# Designing a minibinder against a Nocardioides NTF2 family protein

The target is a nuclear transport factor 2 family protein from Nocardioides.

Target sequence: MGQQAEIERRVARLYAEYARAVDDGDLVALRAMVADDVVITRGGETFPGVEEFMAVYQGVVDAGVPCQHAVTGLLVDATPGGGLRVRAYFRALFFDATGTRLVVGRYDDDLVEVDGHLRFAHKRNLVERVVALPASSI

Starting binder: MESEEERREKKRRLLDVVRRVEESDPSDPNPSYSLTELRDALQDAVDLNSDEPEVQDAKMEAVIELAP

Backbone model:
Amino acid sequence: MGQQAEIERRVARLYAEYARAVDDGDLVALRAMVADDVVITRGGETFPGVEEFMAVYQGVVDAGVPCQHAVTGLLVDATPGGGLRVRAYFRALFFDATGTRLVVGRYDDDLVEVDGHLRFAHKRNLVERVVALPASSI
Amino acid sequence: MESEEERREKKRRLLDVVRRVEESDPSDPNPSYSLTELRDALQDAVDLNSDEPEVQDAKMEAVIELAP
């Protein structure tokens, strides 16, 4: 197994863990996935620092909106300075009593390695489409 | 203890921010709302703890925009 394939395997695992942590509201896992100086960007705006990152996800967990994320199409590139850039598609379903939203977009993230573990250094989220669906069984 | 006026104001702020999100062009680098406003709106939705469909829908919109 080549070194690039092993890196891609580790990245794929991180994104699977991220999707599960968000869907399950697992703030402990989310905190462990980020660098201390993590930055999150949505559109043209940025939340700097782990405190802001965790405040956003605390609010999401407190809101209690059921959801499920799928992350696909991972492309992993090395960056200057030894980190990784990951580009991915995501699709997420969000549910409430009024219906379902299918969110389609992209992640464009920077990862670093901290003590042998990959962690997000910068998450860049781009929502491209929000599709409203009627409430239905899954 | 939160008054009815305080609850109406939270609902007004939440719906106003979400309306601005819905009206925004995703490609516009200068949207008419901030991420801080979205986070505060999400907190208002949580604090309202309302079963009203309008509030639930706005809460979902805020979640989607903050942490998709």

All structures and binding effects here are model predictions, and experiments might show something different.

## Helix 3 and the binder's tail

The first variant was E61R+I64A+A67M. In the binder's helix 3, E61 formed a salt bridge with target R101 and I64 lay against target F94, R101 and V103, while A67 in the tail touched target Y57. Predicted affinity fell. M67 reached more of the target, including V22, H69 and F94, but A64 kept only F94, and R61 put a positive charge beside target R101. Lost packing and repulsion probably outweighed the gain, and the starting design remained the incumbent, the best so far.

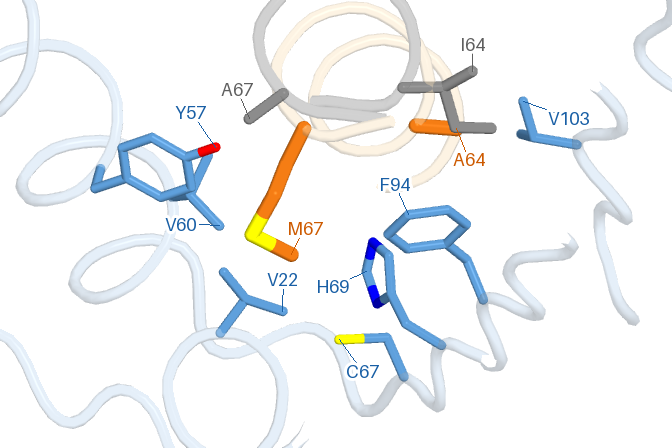
A67M and I64A near target Y57, H69, F94 and V103, with old side chains gray, new ones orange and target residues blue. Here and below, any dashes link polar atoms that lie close in one sampled model; the description keeps to bonds found in a majority of the models.

I64V+E65L+P68N changed that same isoleucine, a glutamate paired with target R42, and a proline that touched target F90, N125 and V127 and hydrogen-bonded through its backbone to Y107. It ranked better, and all three mutations were carried forward in the new incumbent. V64 added target V130, L65 met V127, and N68 gained a backbone hydrogen bond to Y18. Binder P26 and S27 also settled against target V127, S27 through a bond between backbones. Together, this wider coverage of the target's strands may have repaid the lost salt bridge.

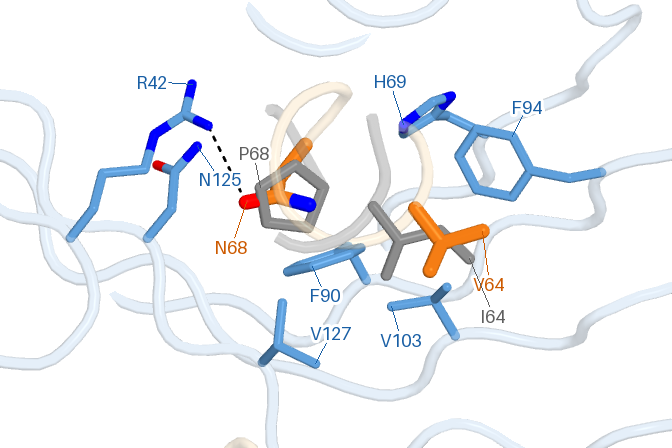
P68N and I64V among target F90, F94, V103, N125 and V127.

S27T+L35M+L66R altered that serine and two leucines: L35 touched target F47 and L66 touched V56, with backbone bonds to E45 and R42 respectively. The modelled interaction got weaker. M35 widened its contacts and R66 kept the old ones, but T27 touched target E128 instead of bonding to V127. An arginine may be ill suited to a spot between a valine and the target's own R42.

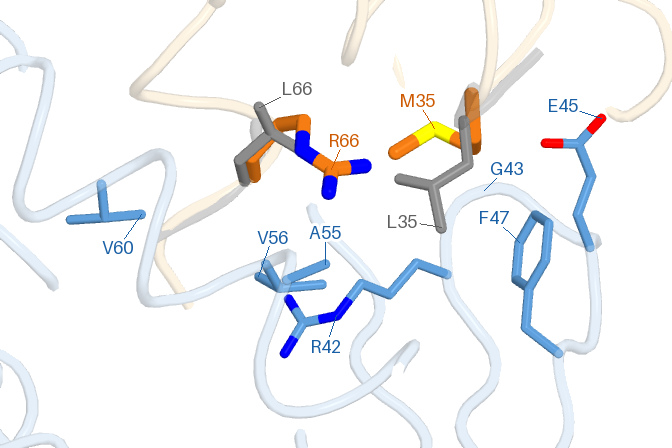
L35M and L66R near target R42, E45, F47 and V56.

Next came V63L+A67M+N68V. Binder V63 rested on target V60, V65 and F94; A67 touched target V60 and F94 and bonded through its backbone to H69; N68 held target Y18 and Y107. Predicted binding was greatly reduced. L63 kept its partners, but M67 and V68 lost all the tail's hydrogen bonds to those residues, and V68 only grazed the target. The added bulk plausibly displaced the tail.

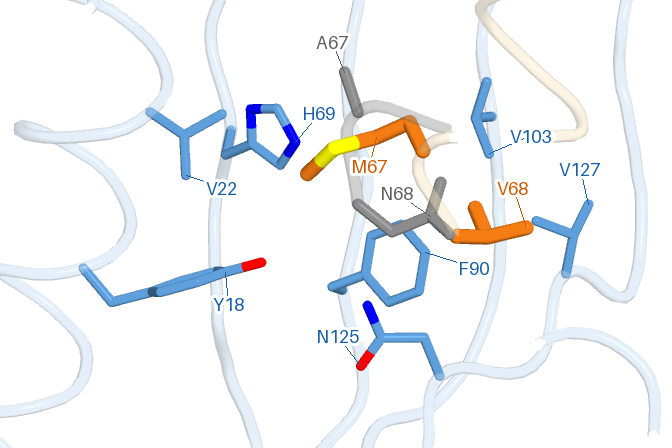
N68V and A67M beside target Y18, H69, F90 and N125.

## Helix 2 and the neighboring contacts

In S34H+R39F+L42M, the original S34 brushed target E45, R39 paired with target E52 and touched V56, and L42 lay on target G59 and A63. This variant ranked far worse. H34 leaned on target E45 and F39 on A55 and V56, while M42 retained only G59. Nonpolar contact may not have made up for the salt bridge, though the binder's P26 and S27 also let go of target V127.

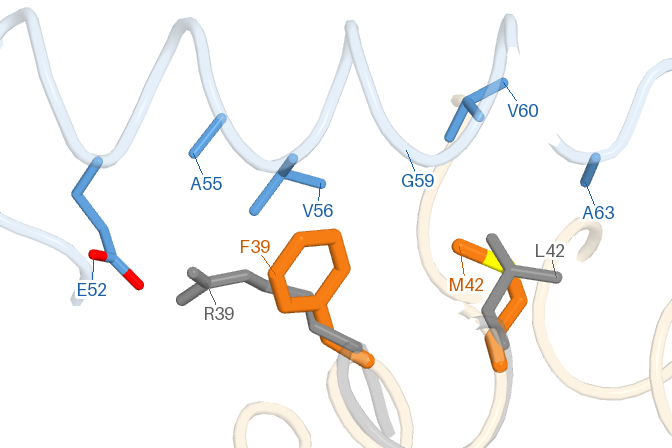
R39F and L42M facing target E52, A55, V56 and G59.

P29K+L35Y+N68V replaced a proline skimming target G43 and G44, the leucine on target F47, and the terminal asparagine. Predicted binding was essentially unchanged, so the incumbent stayed. Y35 spread onto target R42 and V56, and this time V68 kept the bonds to target Y18 and Y107. Those bonds use the backbone, so they need not depend on asparagine. The bond from binder S27 to target V127 disappeared with no net penalty.

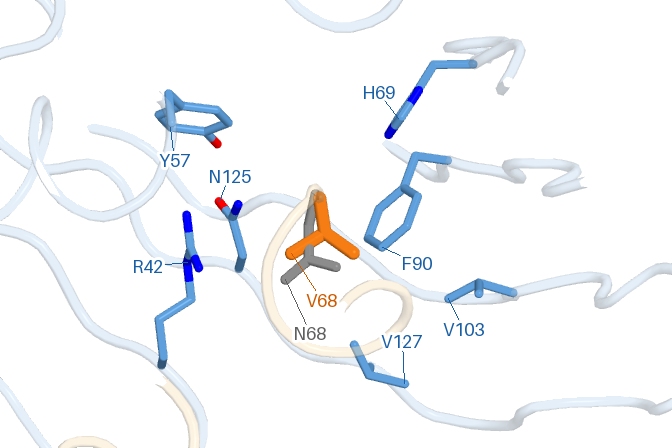
N68V with target R42, F90, N125 and V127.

## Around target F94 and R101

M60R+V64P+N68Q involved binder M60, which spanned target V65, F94, F95, D96 and R101, along with V64 on the adjoining strands and the terminal N68. Predicted affinity dropped sharply. Q68 preserved the bonds to both target tyrosines. R60 paired with target D96 but gave up V65, F94 and F95 and sat near the like charge of R101, while P64 lost target V103 and V130. Proline lacks the amide hydrogen that a helix needs, so distortion probably compounded the loss of nonpolar contact.

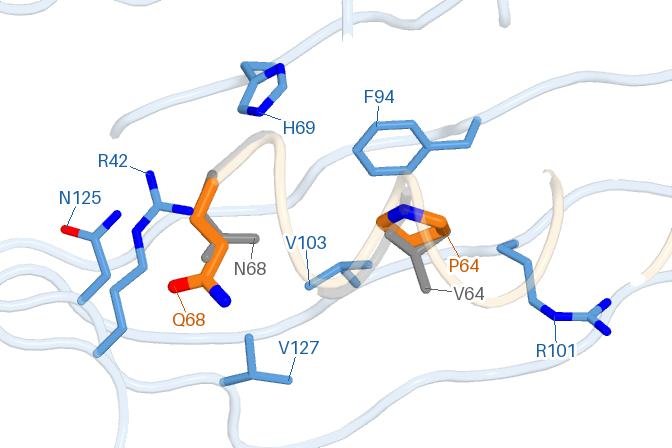
N68Q and V64P near target F94, R101, V103 and N125.

## The target's V56–A63 helix and the V127 strand

S27W+V46Y+L66W put aromatic rings in place of S27, bonded to target V127, V46, resting on target D62 and A63, and L66, on target V56. It was computed to be highly unfavorable. W27 shifted to target L126 and E128, Y46 kept only D62, and W66 lost the backbone bond to target R42. The rings may have been too large for these sites.

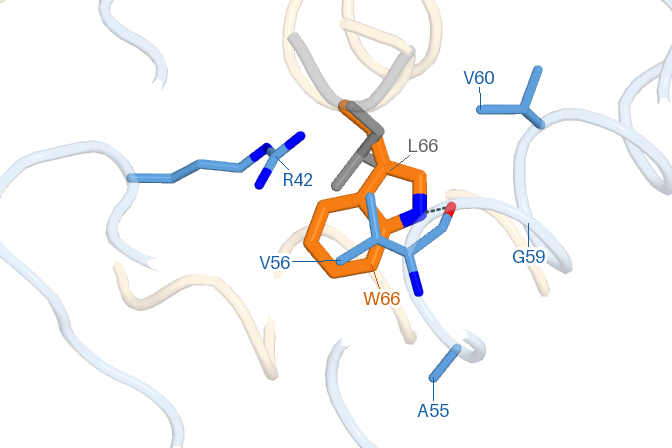
L66W beside target R42, V56 and V60.

D28H+L66M+A67S changed an aspartate with no lasting target contact, the leucine on target V56, and the alanine on target V60 and F94. The modelled interaction became much weaker. H28 found no partner, and M66 and S67 kept the same contacts, though binder P26 and S27 left target V127. A hydroxyl at 67 could be costly in such nonpolar surroundings, but the contacts do not settle the cause.

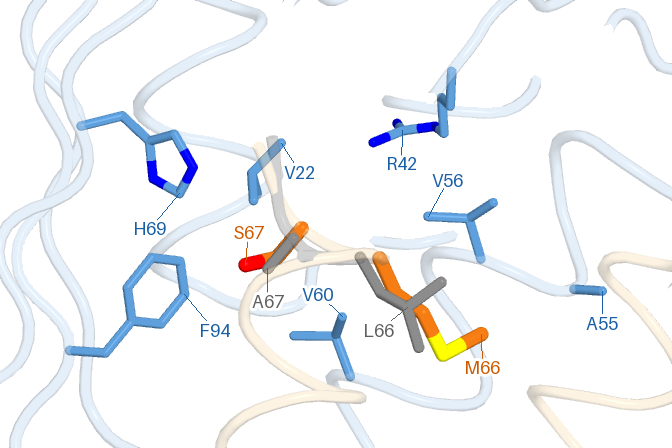
A67S and L66M near target R42, V56, V60, H69 and F94.

Before D25S+L42F+L66I, binder D25 grazed target E128, L42 covered target G59 and A63, and L66 touched target V56. Predicted binding was strongly reduced. S25 had no stable contact and F42 added target V60, but I66 lost V56. The binder's S27 bond and its D57 salt bridge to target R101 also vanished, suggesting that the new shapes shifted how the binder sat.

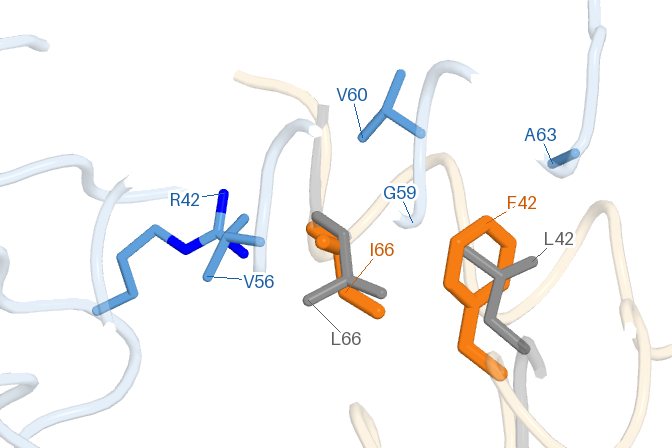
L42F and L66I along target V56, G59, V60 and A63.

D25N+P26M+L66M revisited D25 and L66 and replaced P26, which lay on target V127 and R129. It ranked well below the incumbent. M66 again kept leucine's contacts, but neither N25 nor M26 stayed on the target, and the S27 bond was lost. Proline's rigid ring may help hold this loop against the strand.

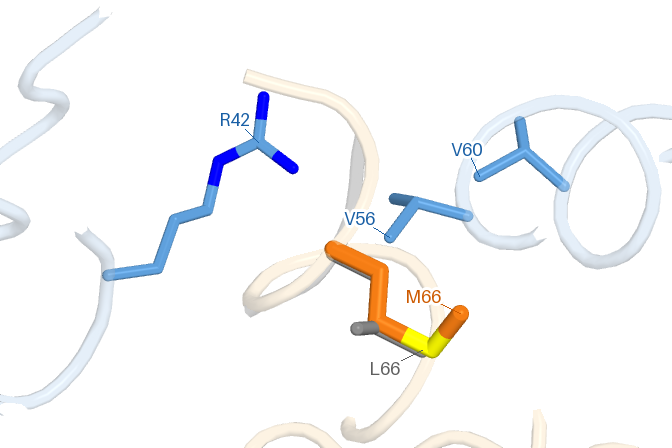
L66M with target R42, V56 and V60.

## Helix 3 against the target's strands and loops

L35I+E61K+V64I changed L35 on target F47, E61, which by now only brushed target R101, and V64 on target F94, R101, V103 and V130. Predicted affinity fell steeply. K61 made no lasting contact and I64 kept all four partners. I35 lost the backbone bond to target E45, and binder P26 and S27 detached from target V127. These backbone losses may have mattered, but no single mutation can be blamed.

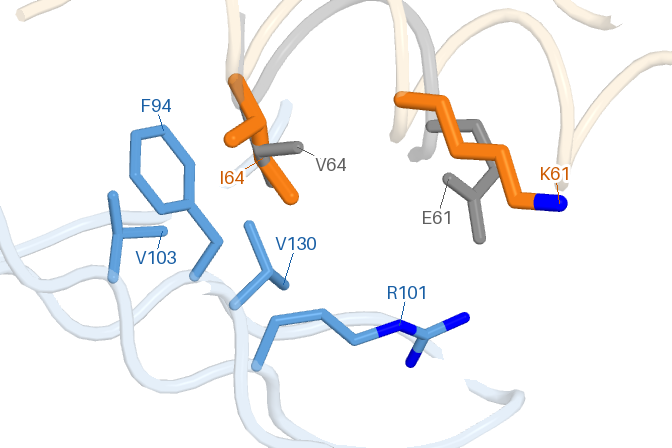
V64I and E61K near target F94, R101, V103 and V130.

S27A+K59M+V64P altered S27, V64 and binder K59, which hydrogen-bonded to the backbone of target A63. The combination was computed to be very unfavorable. A27 hardly reached target V127, and M59 touched target A63 without the hydrogen bond. As before, P64 lost target V103 and V130 and binder D57 lost its salt bridge, consistent with proline disturbing helix 3.

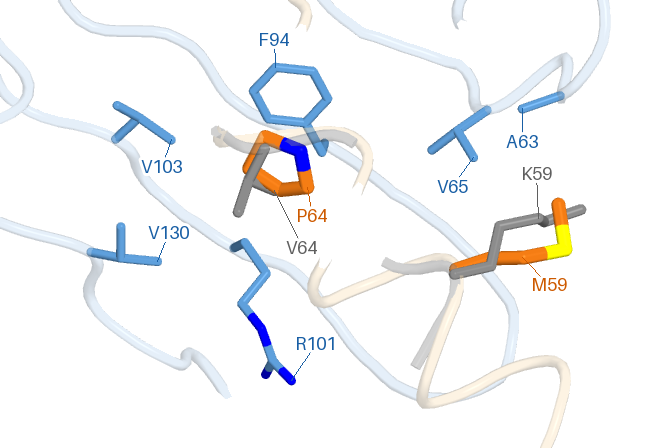
V64P and K59M near target A63, F94, V103 and V130.

P31E+V64L+L66I combined a change at P31, which had no regular target partner, with changes at V64 on target F94 and L66 on target V56. The modelled interaction weakened markedly. E31 stayed unengaged and L64 kept valine's partners. I66 touched target V56 and V60 but lost the backbone bond to R42. Isoleucine branches close to the backbone and may fit this site less well, since both variants with I66 lost one of leucine's contacts.

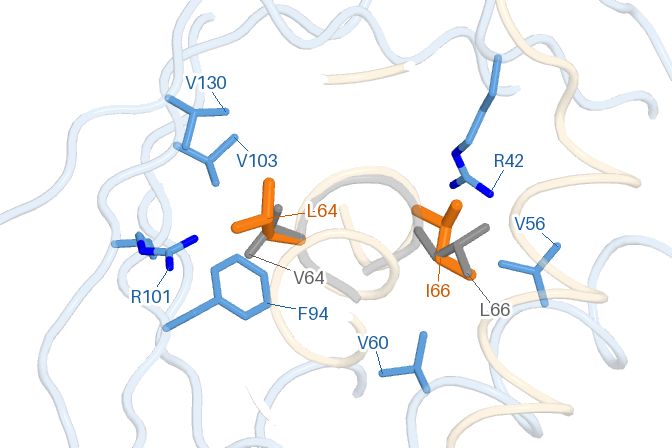
V64L and L66I among target R42, V56, V60, F94 and V103.

P29S+K59R+E61T replaced the proline skimming target G43 and G44, the lysine bonded to target A63, and the glutamate brushing target R101. Predicted affinity rose, and this became the incumbent with all three mutations. S29 still only grazed the glycines, and T61 had no persistent contact. R59 gave up the hydrogen bond but lay along target A63 and V65 and formed a salt bridge with D96. That pairing is the likeliest explanation, although K59R was not tested alone.

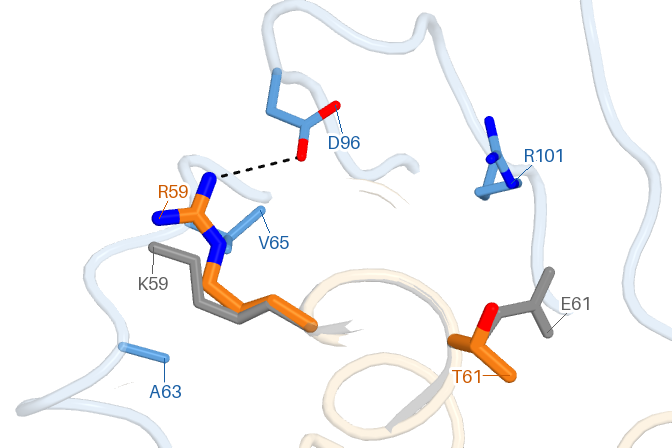
K59R and E61T near target A63, V65, D96 and R101.

S27A+Q56L+V63L changed S27, binder Q56, which lightly touched target D96 and T98, and V63, now on target V60 and V65. It ranked about level with the incumbent, which was retained. A27 preserved the bond to target V127, so that bond did not require serine. L56 met target T98 and L63 added F94, but the extra contact brought no clear benefit.

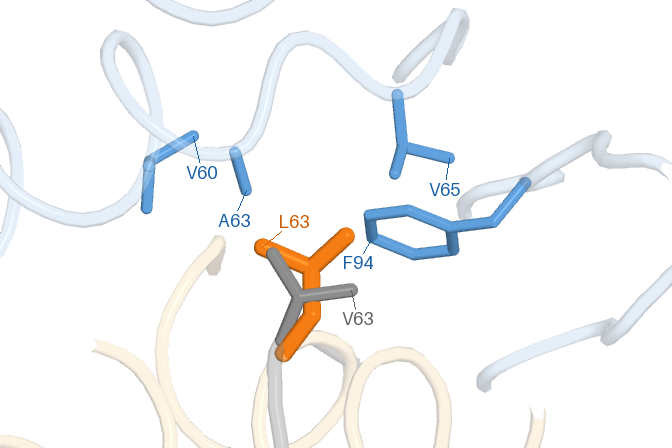
V63L beside target V60, A63, V65 and F94.

R20K+D51S+V63L joined the same change at V63 to mutations at two binder residues with no sustained target contact. Predicted binding was much reduced. L63 again added target F94, while K20 and S51 remained unengaged. The contacts do not explain the drop; since the previous variant tolerated L63, the other mutations may have affected the binder's own fold.

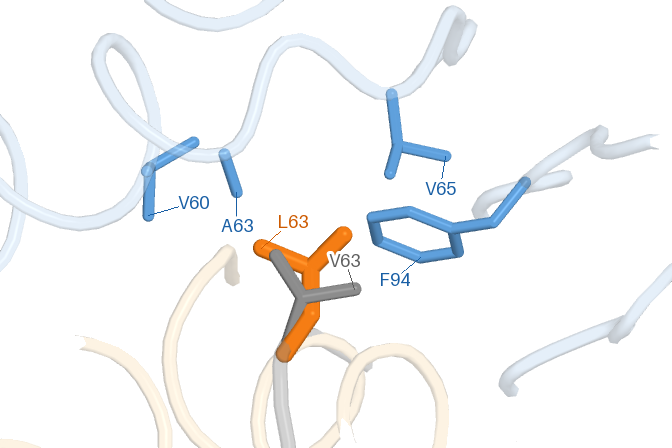
V63L against target V60, V65 and F94.

## What the target favors

The best design overall carried P29S+K59R+E61T+I64V+E65L+P68N. It ranked better than the starting binder, and its interface was predicted with confidence.

Final binder: MESEEERREKKRRLLDVVRRVEESDPSDSNPSYSLTELRDALQDAVDLNSDEPEVQDARMTAVVLLAN

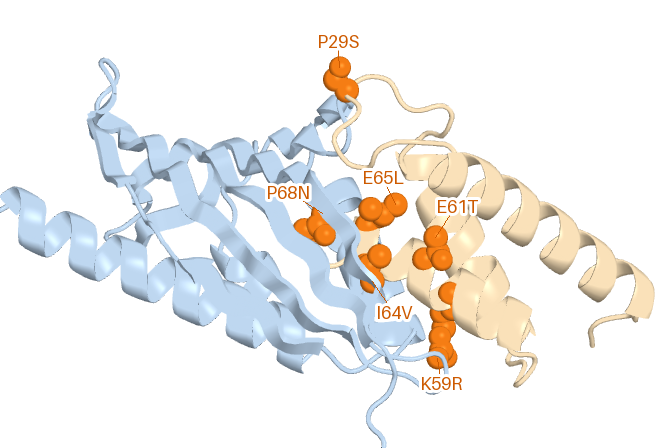
The final complex, with the target pale blue, the binder pale orange and the side chains that differ from the start as orange spheres.

The predictions favor a nonpolar face on helix 3: M60 and V64 over target F94, V63 on target V60 and V65, L65 on target V127, and L66 on target V56. Every variant that replaced V64 or L66 ranked worse, though always alongside other mutations. In the tail they favor a small A67 and a residue 68 whose backbone can reach target Y18 and Y107.

Around this core, the models favor complementary charges, with binder R39, D57 and R59 facing target E52, R101 and D96 respectively. They also favor P26 and the backbone of residue 27 along target V127, L35 by target E45 and F47, and medium-sized aliphatic residues at 42 and 46 against the target's helix.

The predictions argue against proline at 64, positive charges at 60 or 61 near target R101, and bulky replacements at 66 or 67. Added contacts often failed to improve predicted binding, and even positions away from the target could not be assumed free to change.